The target is the MsrB domain of peptide methionine sulfoxide reductase MsrA/MsrB from Vibrio cholerae serotype O1: DEQIRAKLTSLQYKVTQRDGTERPFDNEYWDNKEEGIYVDIVSGEPLFSSTDKYDSKTGWPSFTQPLNSSYIVTKDDNSLFYTRTEVRSRFADSHLGHVFNDGPAPTGLRYCMNSAAMRFIPK

The starting antibody Fv, numbered sequentially along each chain: VH: QVQLVQSGAEVKKPGASVKVSCKAFGYTFTYHGIHWVRQAPGQGLEWVGWIYPYNGETNYAQKFQGRVTMTRDTSISTAYMELSRLRSDDTAVYYCARLLYGGIMLDIWGQGTMVTVSS VL: DIQMTQSPSSVSASVGDRVTIACRASESVDDDLNWYQQRPGKAPQLLIYAADALYSGVPSRFSGSGSGTDFTLTINSLQPEDFATYYCQQLESLPLTFGGGTKLEIK

Predicted complex (target, then binder):
């Protein structure tokens, strides 16, 4: 809506509200190794912890699990080109990215997230 | 650094098959789609189809349905396009191109593979 | 299938000129429209994505505009290396379709 558009950069808006995807290796957090948490850029709801972040070699920030699954919504994404599982924030309904079953043990999951959908809060 | 390298030129007779390879370097092969586009001599670009290396999902342009098969071998980061029952109007340069995750651009193209079909 | 119509099919221009190439889609493609440059004997190279976003490393003399069905590629201050064929392409629906191309030749 109008308030969201006014508060976000055009990239942040395109990602969260228009389901856009950032470039790999050219986004804010892909190589961030600092301790802290990642919150939704719109609502501030907590999404991921640095303790669950790993280097997937994809060029996007990747996590093995959310901080709390109650802030995460998944749904089928049968976009034009891919059959995937989309990840959105529960309260802001922001597009965050996708989750895949090719992640490391023990979860086996890779949450592949757009940096522009999140804000990092250092510990 | 990021690149797609295709197999060499092929000369085939009508009725034969050809299999073109496309090897990916510098990125995680399974995370992005591979599209195949051809260009007959002096002509424009024509989409043949695509494969999603993550799960092997494919989609082919209707005119190639039944004659084209796209596969991949994730252990060597390579996609393949096989075209059967070749005819002279299949003579073209065949390109593979990466569709960047999110479906917004074909950002990296292979160098092209000339396939010549002549009697 | 979404048909992509480019005009003109060819254009002769001099170094320093401003050149405009049009692309029309048979139905709306929103901003899912890319532009490619193809030099003779080479693979296409991405110039513009999402109708108006400049791909990394592409000179700023290139620009794109439009949405829906009508799109334009503009080259400001044409350089010798810009003599090539240009293609638009929609990514809104399968099959992916390209315009017929516009050959830019030196006058």
């Amino acid at each position: 809506d109008e308030q969201i558009r006014a508060k976000l950069t055009s990239l942040q808006y395109k990602v969260t509200q228009r389901d856009g995807t950032e470039r790999p290796f050219d986004n804010e957090y892909w190589d961030n190794k600092e301790e802290g948490i990642y919150v939704d850029i719109v609502s501030g709801e907590p999404l991921f912890s640095s303790t669950d972040k790993y280097d997937s070699k994809t060029g996007w920030p990747s996590f093995t699990q959310p901080l709390n699954s109650s802030y995460i919504v998944t749904k089928d994404d049968n976009s034009l080109f891919y059959t995937r599982t989309e990840v959105r924030s529960r309260f802001a309904d922001s597009h965050l990215g996708h989750v895949f079953n090719d992640g490391p043990a023990p979860t086996g999951l890779r949450y592949c997230m757009n940096s522009a959908a999140m804000r990092f809060i250092p510990k | 650094q990021v690149q797609l390298v295709q197999s060499g030129a092929e000369v085939k007779k009508p009725g034969a098959s050809v299999k073109v390879s496309c090897k990916a370097f510098g990125y995680t092969f399974t995370y992005h789609g591979i599209h195949w586009v051809r260009q007959a001599p002096g002509q424009g670009l024509e989409w043949v189809g695509w494969i999603y290396p993550y799960n092997g999902e494919t989609n082919y342009a209707q005119k190639f349905q039944g004659r084209v098969t796209m596969t991949r071998d994730t252990s060597i980061s390579t996609a393949y396009m096989e075209l059967s029952r070749l005819r002279s109007d299949d003579t073209a340069v065949y390109y593979c191109a990466r569709l960047l995750y999110g479906g917004i651009m074909l950002d990296i193209w292979g160098q092209g593979t000339m396939v010549t079909v002549s009697s | 299938d979404i048909q992509m119509t480019q005009s003109p099919s060819s254009v002769s221009a001099s170094v320093g000129d401003r050149v405009t190439i049009a692309c029309r889609a048979s139905e709306s493609v929103d901003d899912d429209l890319n532009w490619y440059q193809q030099r003779p004997g080479k693979a296409p190279q991405l110039l513009i994505y999402a109708a108006d976003a400049l791909y990394s490393g592409v000179p700023s003399r290139f620009s794109g505009s439009g949405s829906g069905t009508d799109f334009t590629l503009t080259i400001n201050s044409l350089q010798p290396e810009d003599f090539a064929t240009y293609y638009c392409q929609q990514l809104e629906s399968l099959p992916l379709t390209f315009g017929g191309g516009t050959k830019l030749e030196i006058k």

Every structure and every effect on binding here is a prediction model's judgment of the interface, not a measurement.

Round 1 combines H:Y54F, H:Y101F and H:G103L, and predicted binding is far stronger. (H: and L: mark the binder's heavy and light chains; unprefixed residues are the target's.) The starting Fv has no reliable placement, but now H:Phe54 rests against Asn101 and Asp102. In CDR-H3, H:Phe101 meets Tyr82 and Phe100 and hydrogen-bonds to Arg84 through its backbone, while H:Leu103 covers Thr21 and Trp60. Greater hydrophobicity plausibly suits this aromatic surface, though no single mutation can take the credit. This design becomes the baseline.

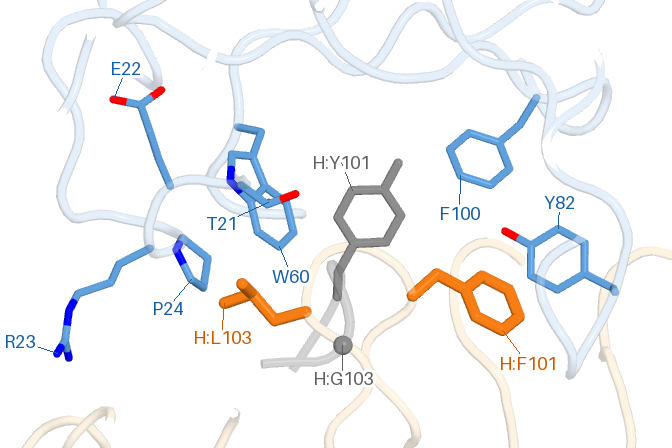
H:Y101F and H:G103L near Thr21, Trp60, Tyr82 and Phe100, with old side chains gray, new ones orange and target residues blue. The close-ups each come from a single predicted structure, whose polar contacts are dashed; the description keeps to bonds found in a majority of the models.

Round 2, with H:T30R, H:L99T and L:L94I, ranks far lower and is discarded. In the baseline, H:Thr30 only grazes Asp102, whereas H:Leu99 and L:Leu94 both touch Phe81, the latter also reaching Leu80. The variant cannot be placed with confidence. Beta-branched replacements may fit poorly around Phe81, but the added arginine could also be responsible.

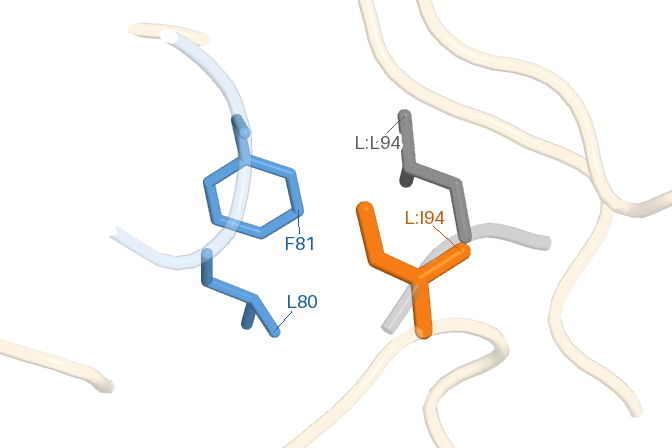
L:L94I beside target Leu80 and Phe81.

Round 3 brings H:E57D, H:F101Y and H:L103G, giving a far poorer predicted binder. H:Gly103 loses the leucine's contacts with Thr21 and Trp60 and merely brushes Phe81. The pose shifts: H:Tyr101 leaves Tyr82 and Arg84 to sit among Trp60, His98, Phe100 and Cys112, hydrogen-bonding to His98. H:57 hardly engages the target in either form. New hydrogen bonds from CDR-H1 apparently do not compensate, and the baseline stays.

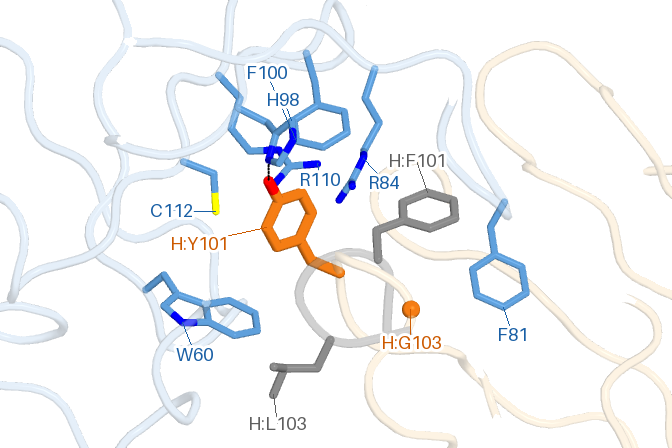
H:F101Y and H:L103G with target Trp60, Phe81, His98, Phe100 and Cys112.

In round 4, H:T28W, H:Y31M and L:E92W are predicted to destabilize the complex greatly, and are dropped. Baseline H:Thr28 hydrogen-bonds to the Ser56 backbone. Nearby in CDR-H1, H:Tyr31 bonds to Tyr54 and lies against Ser56, Thr58, Asp102 and Arg110, while L:Glu92 only skims Leu80. No dependable pose emerges, perhaps because both heavy-chain mutations remove hydroxyls from a polar patch.

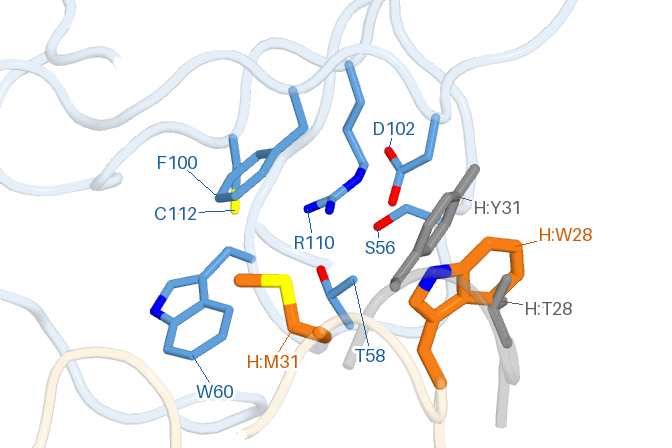
H:Y31M and H:T28W near target Ser56, Thr58, Asp102 and Arg110.

Round 5 tests H:W50V, H:G102S and L:E92I, and predicted binding is far weaker. In the baseline, which is retained, H:Trp50 presses on Phe81 and the H:Gly102 backbone bonds to Thr21. Valine offers much less surface than tryptophan, and serine may restrict the loop, but the variant's placement is too uncertain to tell.

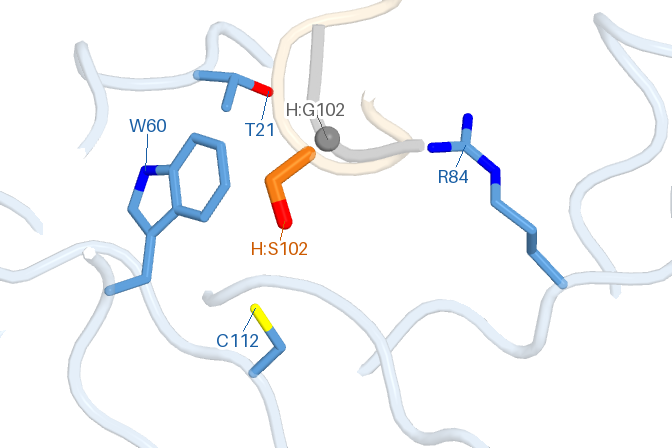
H:G102S among target Thr21, Trp60, Arg84 and Cys112.

Round 6 pairs H:F101L with L:E92L and ranks lower. H:Leu101 still engages Tyr82 and Arg84 but no longer reaches Phe100, suggesting that an aromatic ring spans this site better. L:Leu92 gains a backbone-to-backbone hydrogen bond with Phe81, yet the pair is not carried forward.

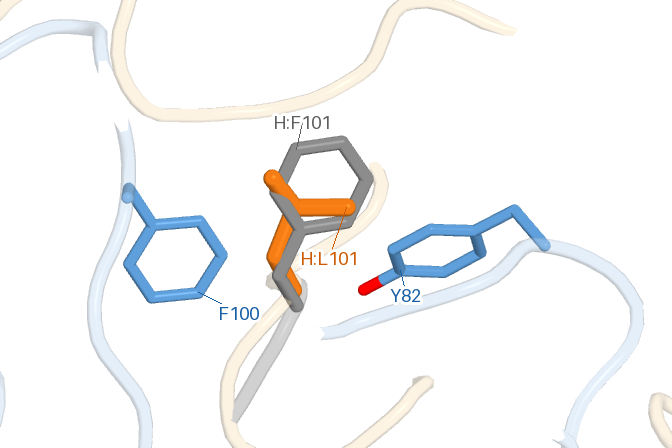
H:F101L beside target Tyr82 and Phe100.

Round 7's H:Y31H, H:L100N and H:F101Y are together predicted to be very harmful. They alter the H:Tyr31 network, the H:Leu100 contact with Trp60 and the ring facing Tyr82 and Phe100 all at once. With no trustworthy pose, contacts cannot apportion the loss. The baseline holds.

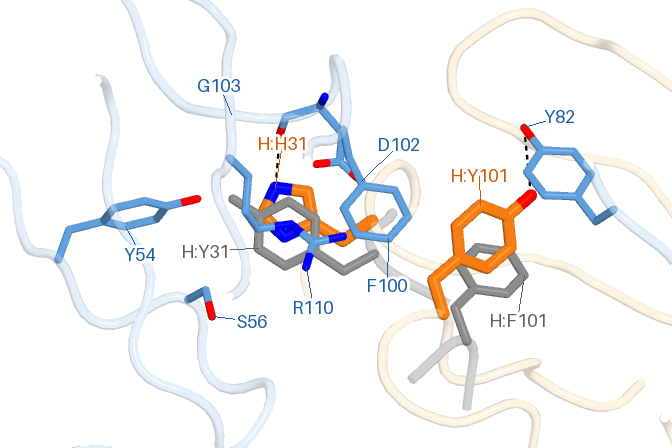
H:Y31H and H:F101Y with target Tyr54, Tyr82, Phe100, Asp102 and Arg110.

Round 8 introduces H:G102M and L:E92K, producing a far better predicted binder. Where glycine offered a backbone bond to Thr21, H:Met102 fills a pocket lined by Thr21, Trp60, His98, Phe100 and Cys112, and its backbone bonds to Arg84. A long, flexible side chain seems well matched to these largely aromatic walls. In CDR-L3, L:Lys92 replaces a marginal Leu80 contact with hydrogen bonds to the backbones of Ser79 and Phe81. Either mutation may contribute, and both join the baseline.

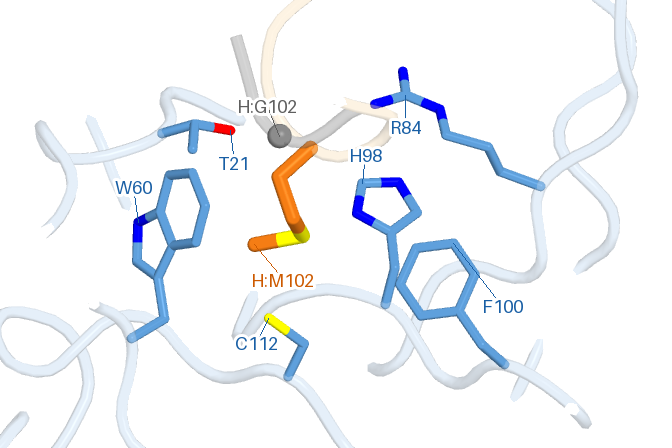
H:G102M among target Thr21, Trp60, His98, Phe100 and Cys112.

With H:H32Y, H:L100N and L:D32Y, round 9 ranks slightly higher and becomes the baseline. H:Tyr32 and H:Asn100 keep their predecessors' contacts with Thr58 and Trp60, respectively. L:Asp32 scarcely reached Leu80, whereas L:Tyr32 lies against it and hydrogen-bonds to Ser79, a possible source of the small gain. Asparagine at H:100, also present in round 7, is tolerated in this setting.

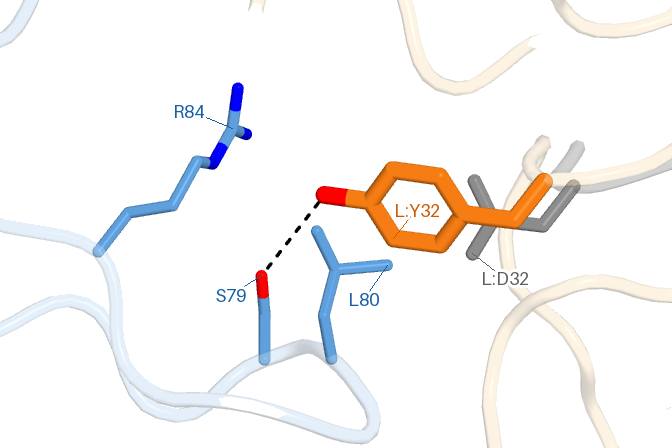
L:D32Y near target Ser79, Leu80 and Arg84.

Round 10 makes H:F54N and L:K92I, leaving predicted binding about the same. H:Asn54 keeps Asp102 but loses Asn101. L:Ile92 gives up the Ser79 bond while preserving the backbone bond with Phe81, which needs no lysine side chain. The lost contacts appear dispensable here, and the baseline is unchanged.

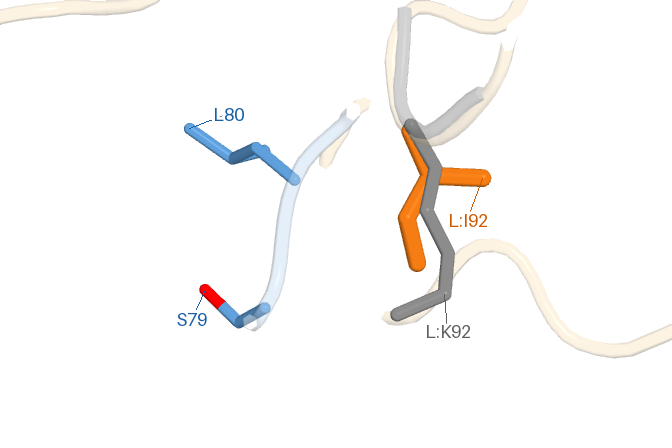
L:K92I beside target Ser79 and Leu80.

In round 11, H:Y31G, H:F54K and L:Y32D rank far lower and are set aside. Aromatic rings disappear from the Tyr54 patch, the Asn101–Asp102 edge and the Ser79–Leu80 loop, and the Fv no longer settles into a credible pose. Losing the well-connected H:Tyr31 is a likely cause, though it is not isolated.

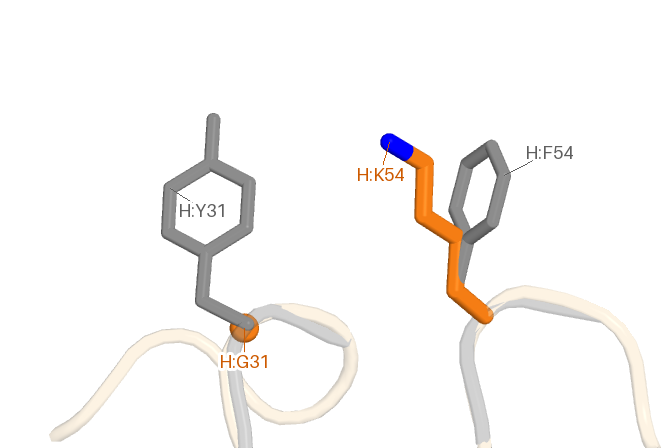
H:Y31G and H:F54K, with the old binder laid onto the new pose and no target residue close enough to draw.

Round 12 applies H:Y31Q, L:L94D and L:L96M, which are predicted to destabilize the complex. H:Gln31 hydrogen-bonds to Arg110 and the Ser56 backbone but loses Tyr54 and Thr58. Both light-chain replacements still touch Phe81, although a charged aspartate is probably a poor neighbor for that ring. Hydrogen bonds from H:Thr28 to Ser56 and L:Lys92 to Ser79 also vanish. The baseline remains.

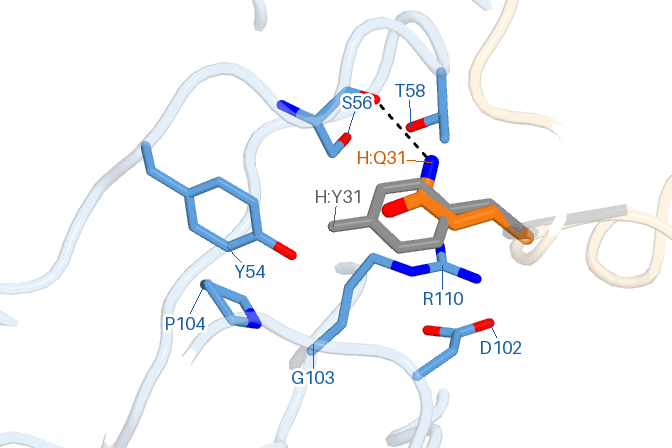
H:Y31Q among target Tyr54, Ser56, Thr58, Asp102 and Arg110.

Round 13's H:M102R, L:K92R and L:L94I are predicted to be harmless, ranking about level with the baseline without replacing it. H:Arg102 occupies the methionine's pocket and adds hydrogen bonds to His98, Asn114 and the Cys112 backbone. L:Arg92 keeps the Ser79 bond but loses the one to Phe81, and L:Ile94 still contacts Phe81. Reach may matter more than charge at H:102, although gains and losses could be cancelling.

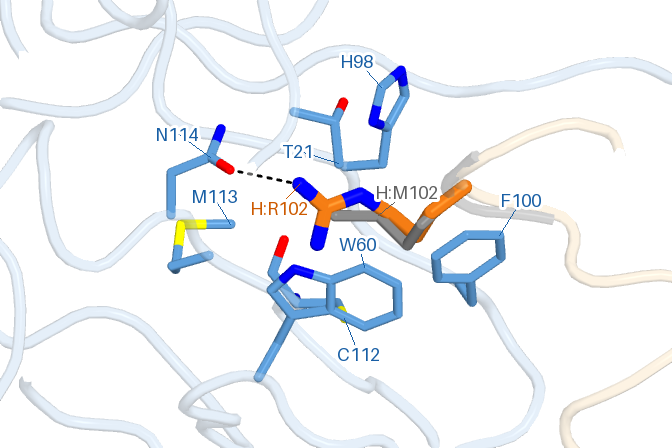
H:M102R among target Trp60, His98, Phe100, Cys112 and Asn114.

Round 14 combines H:Y31H, H:F101Y and H:L103G; predicted binding is far weaker, so none is kept. H:His31 trades the Tyr54 bond for bonds to the Ser56 and Asp102 backbones, while H:Tyr101 retains phenylalanine's contacts. H:Gly103 loses Pro24 and nearly lets go of Thr21 and Trp60, and neighboring H:Met102 loses His98 and Phe100. As in round 3, removing the leucine may unseat CDR-H3, but both rounds also carry H:F101Y.

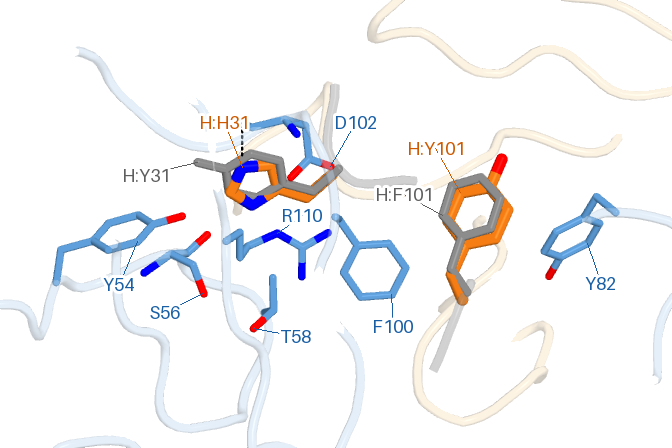
H:Y31H and H:F101Y with target Tyr54, Ser56, Tyr82, Phe100 and Asp102.

The best design is that of round 9, which ranks far higher than the start and has a confidently predicted interface. It carries H:H32Y, H:Y54F, H:L100N, H:Y101F, H:G102M, H:G103L, L:D32Y and L:E92K: VH: QVQLVQSGAEVKKPGASVKVSCKAFGYTFTYYGIHWVRQAPGQGLEWVGWIYPFNGETNYAQKFQGRVTMTRDTSISTAYMELSRLRSDDTAVYYCARLNFMLIMLDIWGQGTMVTVSS VL: DIQMTQSPSSVSASVGDRVTIACRASESVDDYLNWYQQRPGKAPQLLIYAADALYSGVPSRFSGSGSGTDFTLTINSLQPEDFATYYCQQLKSLPLTFGGGTKLEIK

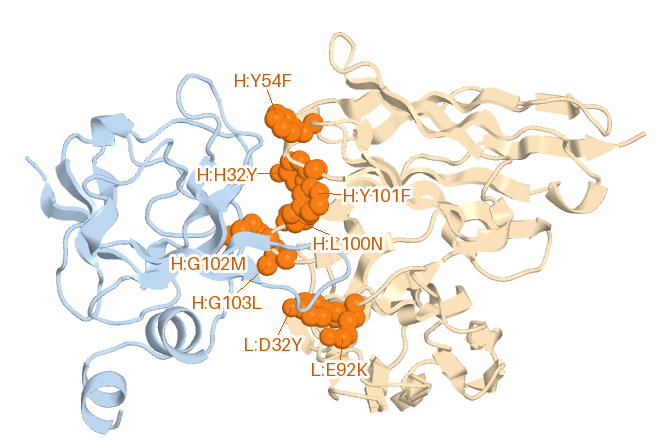
The whole final complex, with the target pale blue, the binder pale orange and side chains that differ from the start as orange spheres.

Against this target, the predictions favor a CDR-H3 that fills and flanks the Trp60 pocket: phenylalanine at H:101 across Tyr82 and Phe100, a long side chain such as methionine or arginine at H:102, and leucine at H:103 over Thr21, Pro24 and Trp60. They also favor H:Tyr31 and H:Thr28 at the polar patch around Ser56, and a nonpolar cradle for Phe81 built from H:Trp50, H:Leu99, L:Leu94 and L:Leu96. Tyrosine at L:32 may add a little, while H:54, H:100 and L:92 accept some variety.

Variants that replace H:Tyr31 or H:Phe101, cut H:103 to glycine, or put smaller or charged residues around Phe81 all rank lower, even when they add hydrogen bonds. Because these mutations come in groups, each preference is an inference from the series.